# Side-chain replacements in a minibinder for a ubiquitin-like domain-containing protein

The target is a ubiquitin-like domain-containing protein, possibly just one domain of it.

Target sequence: MFEEDEFDEDLEDVAEKTPSISAKTPIPPPVVKGKKINLFFMSTIGPGEKKEKLGINTGNRVGDIKTTVGNLFGLNSPDFHLSYGGVTMDEANPLQDYDVGDGDTVLLIPASTAG

Starting binder sequence: SLPEIYRRMALEIIDDLLRKNPSLRRNFARLRRMIARGASAAVLQAELHRAYMYLKRRLTPEEREDVYRFMYRLLTVLEASEQ

Modelled complex:
């Protein structure tokens, strides 16, 4: 019986505290406060080494950043990971979870395809 | 633990960095030992992160570019090793 009382600020079937979500529409992802920084994105996927500078809000989800970066580099999101300091960033998390600072470099690492 | 072929590739990759950048040998000594012992990709990534976060404000521009290329090569090998 203890299980449901915990989890449950986020897994919510139990949405007992759902203020003002419109009952019939999909829930938009939560907006996380962040700050504007400039990041360099670097890849050697494809021809030559590419490095691009992009203004990013650190409250953005990594997955949304990945889509934008993919369009900039001509890559599909599933084909690469974003890595900061050797750590693959989880697409569901906001960028600010990774202690990224202004002027830092994020690497686009090729994702191994499942065969 | 890291499969032998990938361990050997990773070891060559870090040795290329350290040959060109002898000043970084101490900063990456633990990572190199962990690679040589075949530590898992996850463990190697954690140590790479620790070393990089210490170094990121302490590198010359040339060292920084070499470290980024090294990280790219190493992480590509580690990604392949997990598939």
């Amino acid at each position: 019986m203890f299980e449901e009382d915990e989890f449950d600020e986020d897994l919510e079937d139990v949405a007992e505290k759902t203020p003002s979500i419109s009952a019939k529409t999909p829930i938009p992802p939560p907006v996380v406060k962040g700050k504007k920084i400039n990041l360099f994105f670097m890849s050697t996927i494809g021809p030559g080494e590419k490095k691009e500078k992009l203004g990013i809000n650190t409250g953005n989800r990594v997955g949304d950043i990945k889509t934008t970066v993919g369009n900039l580099f001509g890559l599909n999101s599933p084909d690469f990971h974003l890595s900061y300091g050797g750590v693959t960033m989880d697409e569901a998390n906001p960028l600010q979870d990774y202690d990224v600072g202004d002027g830092d470099t994020v690497l686009l690492i090729p994702a191994s395809t499942a065969g | 633990s890291l499969p032998e072929i990938y361990r050997r590739m990773a070891l060559e990759i870090i040795d290329d960095l350290l040959r060109k950048n002898p000043s970084l040998r101490r900063n990456f000594a633990r990572l190199r030992r962990m690679i040589a012992r075949g530590a898992s990709a996850a463990v190697l990534q954690a140590e790479l992160h620790r070393a990089y976060m210490y170094l990121k404000r302490r590198l010359t521009p040339e060292e920084r570019e070499d470290v980024y290329r090294f990280m790219y090569r190493l992480l590509t090998v580690l990604e392949a090793s997990e598939q």

All structures and outcomes here are computed rather than measured, and real binding may differ.

## Candidate 1

Q: What does Y52G do to the starting binder?

A: It is predicted to weaken binding greatly. Tyr52, on the binder's third helix, rests against target Tyr84 and Gly85, and with glycine the model finds no reliable placement. Glycine probably both removes that cover and loosens the helix.

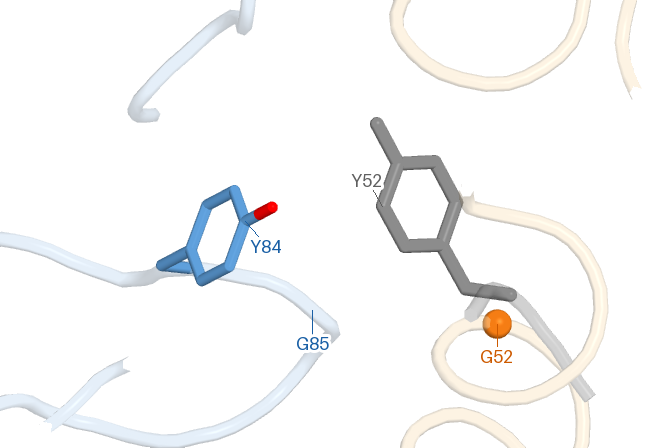
Y52G near target Tyr84 and Gly85, with the old side chain gray, the new residue orange and target residues blue. These views use one predicted model apiece and draw its polar contacts as dashes; some don't hold up in repeat predictions, and the text doesn't count them.

## Candidate 2

Q: How does H49N+T76V fare?

A: Predicted binding is far weaker. Binder His49 hydrogen-bonds to the backbone of target Gly85 and contacts Val87, while Thr76, on the binder's fourth helix, meets target Pro110. The candidate has no dependable docking position, and the two replacements' effects cannot be separated.

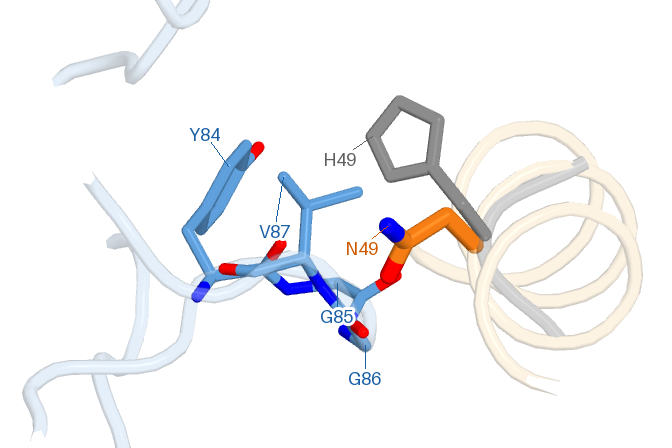
H49N, overlaid on the baseline pose, near target Gly85 and Val87.

## Candidate 3

Q: What comes of Y72F+V77A?

A: The pair is predicted to strengthen binding greatly, and becomes the baseline. Binder Tyr72 hydrogen-bonds to target Thr44 and the Thr44 and Ile45 backbone. Phenylalanine gives up those bonds but nestles among target Thr44, Ile45, Ile109 and Pro110, a largely nonpolar patch that may prefer a plain ring. Binder position 77 makes no lasting target contact with either residue, though Ala77 could help by favoring the helix, so neither replacement gets sole credit.

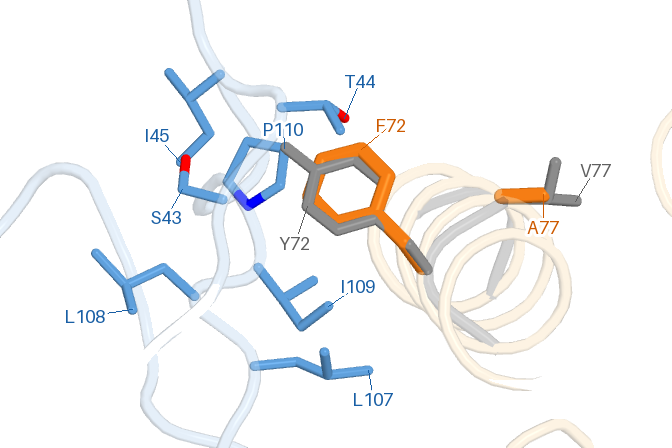
Y72F+V77A with target Thr44, Ile45, Ile109 and Pro110.

## Candidate 4

Q: What happens with T76I?

A: Binding is predicted to weaken sharply. Binder Ile76 touches target Pro110 just as threonine does, so the contacts do not explain the loss.

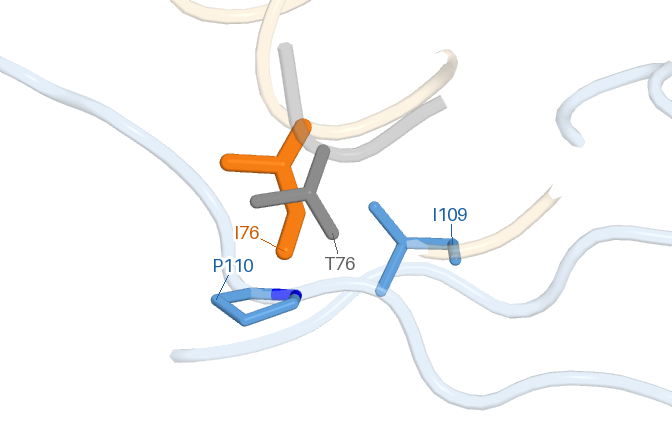
T76I beside target Ile109 and Pro110.

## Candidate 5

Q: How does R69A+F72Y compare with the baseline?

A: It is predicted to weaken binding. Alanine removes binder Arg69's salt bridge to target Glu49. Tyr72 hydrogen-bonds to the target's Thr44 backbone but lacks phenylalanine's contacts with Ile45 and Pro110. Binder Glu65 also moves away from target Glu49 and loses its salt bridge to Lys51. Either replacement could be responsible.

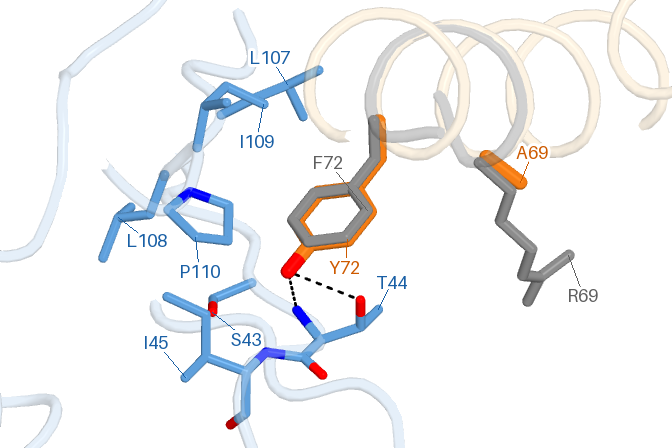
R69A+F72Y with target Thr44, Ile45, Ile109 and Pro110.

## Candidate 6

Q: What is the effect of K56N?

A: The model predicts much weaker binding. Lys56, on the binder's third helix, hydrogen-bonds to target Tyr84 and forms a salt bridge with Asp104. The shorter, neutral asparagine manages only a hydrogen bond to Asp104, suggesting that lysine's charge and reach matter.

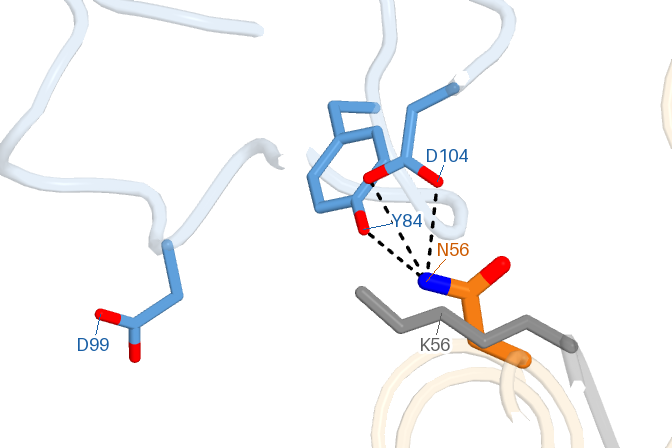
K56N near target Tyr84 and Asp104.

## Candidate 7

Q: Where does F72E lead?

A: It is predicted to weaken binding. Of the target residues around binder Phe72, glutamate keeps only Ile109, losing Thr44, Ile45 and Pro110. A charged group likely suits this patch poorly, and a new hydrogen bond from binder Gln83 to target Ser112 does not appear to compensate.

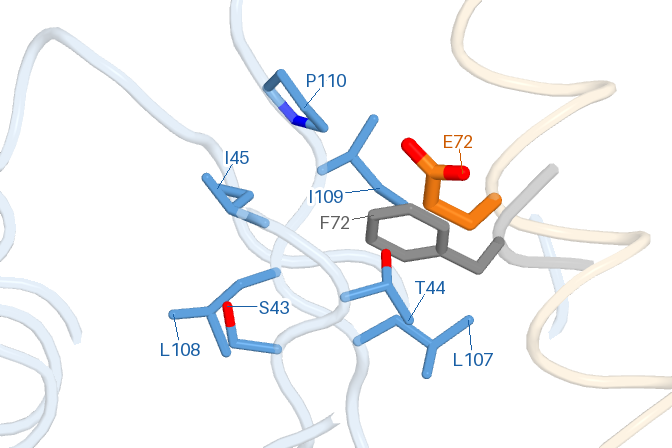
F72E with target Thr44, Ile45, Ile109 and Pro110.

## Candidate 8

Q: What does L75Y+E79Y bring?

A: A large weakening of binding is predicted. On the binder's fourth helix, Leu75 sits against target Gly86 and Ile109, while Glu79 hydrogen-bonds to target His81 and Ser112 and touches Ala111. With both tyrosines, no convincing complex emerges. Crowding or lost hydrogen bonds could each explain that.

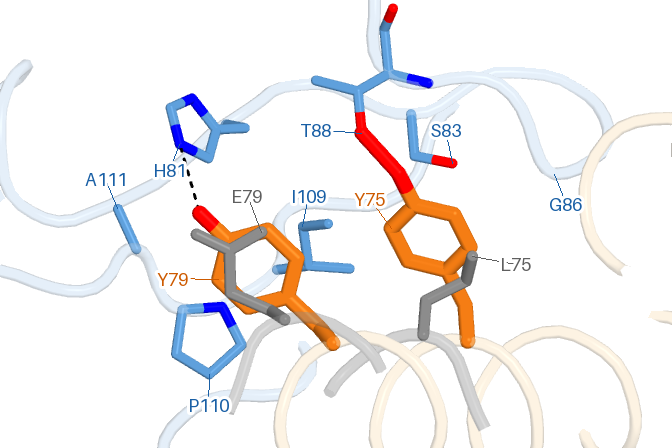
L75Y+E79Y near target His81, Gly86, Ile109 and Ala111.

## Candidate 9

Q: How does the binder respond to E65D+L75P?

A: Its predicted binding weakens severely. Binder Asp65 loses glutamate's salt bridge to target Lys51, and Pro75 leaves target Ile109 and only grazes Gly86. Binder Leu48, Thr76 and Glu79 also lose touch with target Gly86, Pro110 and Ala111, respectively. Such scattered losses would fit proline distorting the helix, though it is not tested alone.

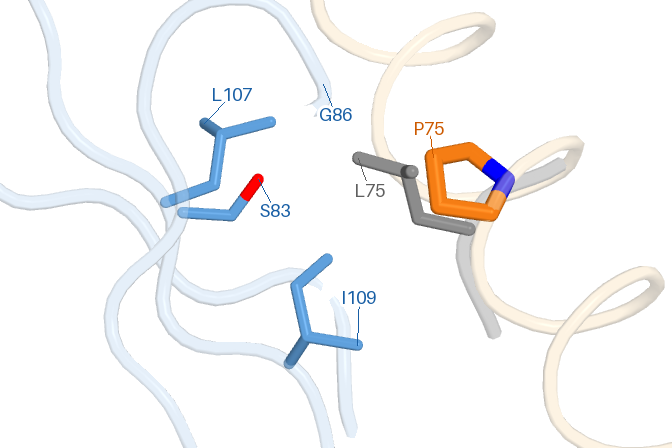
L75P near target Gly86 and Ile109.

## Candidate 10

Q: What follows from H49F+K56H?

A: Together they are predicted to weaken binding greatly, and the binder's placement becomes uncertain. Phenylalanine cannot make binder His49's hydrogen bond to the target's Gly85 backbone. Histidine, short and mostly neutral, is probably a poor substitute for binder Lys56 opposite target Asp104. Both losses may contribute.

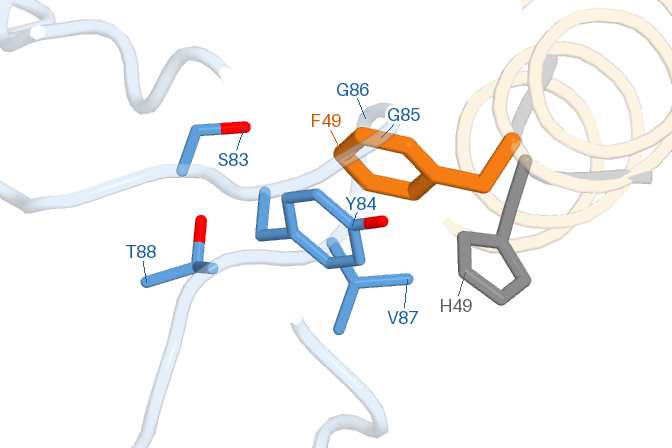
H49F, overlaid on the baseline pose, near target Gly85 and Val87.

## Candidate 11

Q: What does E65M change?

A: It is predicted to strengthen binding, and joins Y72F+V77A in the baseline. Glu65, on the binder's fourth helix, forms a salt bridge with target Lys51 but lies near the like-charged Glu49. Methionine instead leans on target Met42. Relief from repulsion and the new nonpolar contact seem to outweigh the lost bridge.

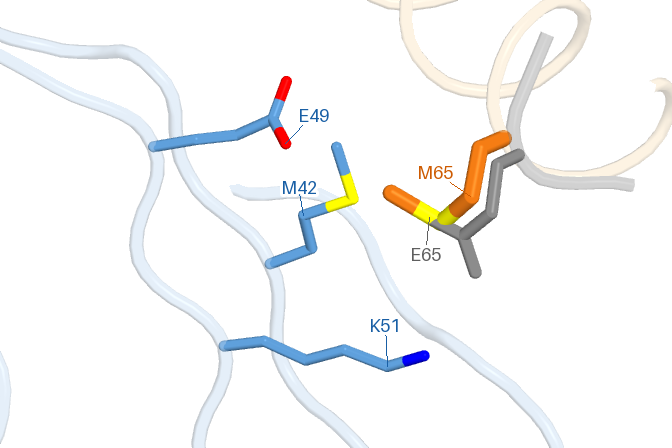
E65M among target Met42, Glu49 and Lys51.

## Candidate 12

Q: How does K56E turn out?

A: Predicted binding becomes far weaker. Binder Glu56 still hydrogen-bonds to target Tyr84, but the salt bridge with Asp104 gives way to two negative charges close together. Along with K56N, this points to a need for positive charge here.

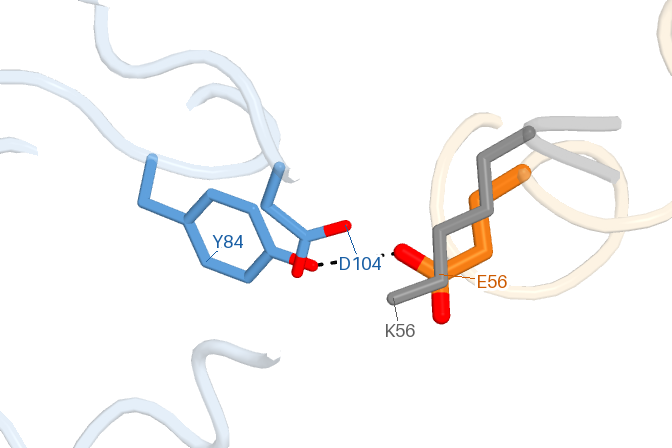
K56E beside target Tyr84 and Asp104.

## Candidate 13

Q: What is the result of M65I+R69I?

A: Binding is expected to weaken greatly. Binder Ile65 lacks methionine's contact with target Met42, and Ile69 merely brushes target Glu49, arginine's salt-bridge partner. Short, branched side chains may not reach far enough, but each one's share is unknown.

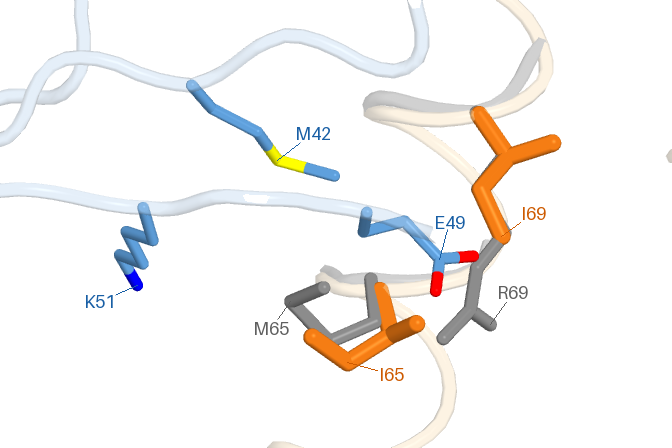
M65I+R69I near target Met42, Glu49 and Lys51.

## Candidate 14

Q: How does L75F+E79D perform?

A: It is predicted to weaken binding heavily, leaving no trustworthy bound arrangement. Phenylalanine may be too bulky for binder Leu75's place against target Gly86 and Ile109. Aspartate keeps binder Glu79's charge but may fall short of target His81. The pairing leaves the cause open.

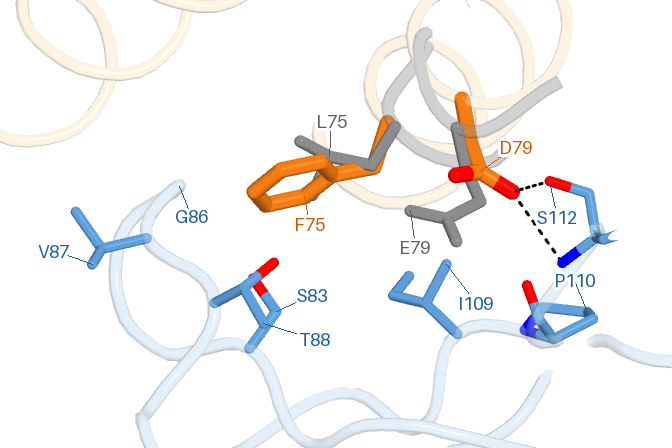
L75F+E79D near target Gly86, Ile109 and Ser112.

## Candidate 15

Q: What does R69Q+F72Y do?

A: The prediction is for much weaker binding. Binder Gln69 reduces the salt bridge with target Glu49 to a hydrogen bond. Tyr72 keeps the ring's contacts, adds target Ser43, and hydrogen-bonds to Thr44 and the Ile45 backbone. The lost charge or the cost of burying a hydroxyl could be responsible; extra hydrogen bonds do not guarantee a gain.

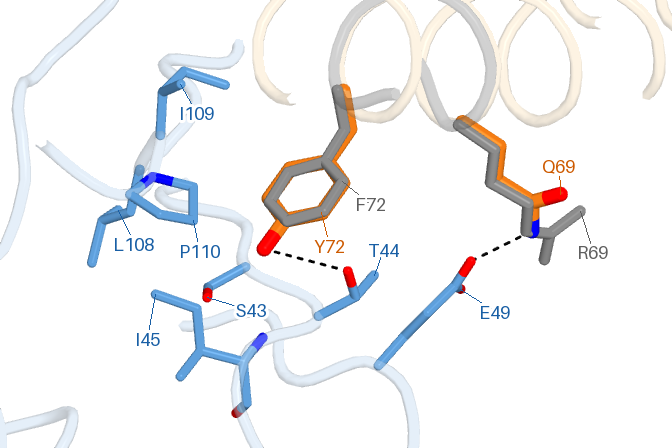
R69Q+F72Y with target Thr44, Ile45, Glu49 and Pro110.

## Candidate 16

Q: What happens with L48K?

A: It is predicted to weaken binding greatly. Leu48, on the binder's third helix, lies against target Gly86, and with lysine the model cannot place the binder reliably. A charge may be costly on this close nonpolar contact, or may disturb the binder's own fold.

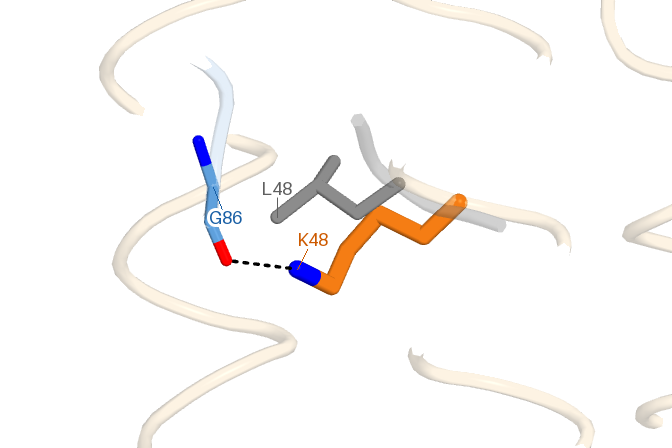
L48K beside target Gly86.

## The resulting design

The best design carries E65M+Y72F+V77A. It has a confidently modelled interface and is predicted to bind far more strongly than the starting binder.

Final binder sequence: SLPEIYRRMALEIIDDLLRKNPSLRRNFARLRRMIARGASAAVLQAELHRAYMYLKRRLTPEERMDVYRFMFRLLTALEASEQ

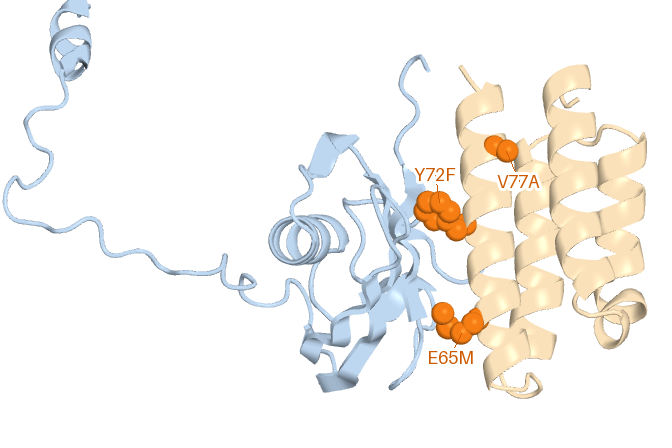
The final complex, with the target pale blue, the binder pale orange and side chains that differ from the start as orange spheres.

## What this target wants from a binder

The predictions favor close cover of the target's Tyr84 to Val87 loop by binder Leu48, His49, Tyr52, Met53, Met71 and Leu75. They favor a plain aromatic ring at binder position 72, against target Thr44, Ile45, Ile109 and Pro110, and a flexible nonpolar side chain at 65, against target Met42. Binder Tyr68 also meets target Met42 and Thr105, but like Met53 and Met71 it is never varied.

Long charged side chains are favored opposite suitable partners: binder Lys56 with target Asp104, Arg69 with target Glu49, and Glu79 with target His81. The evidence is most direct for Lys56, since binder positions 49, 69, 75 and 79 change only in pairs.

In the binder, the predictions argue against acidic residues at 56, 65 or 72, lysine at 48, glycine at 52 and isoleucine in place of Thr76. Less certainly, they also disfavor proline or aromatic bulk at 75.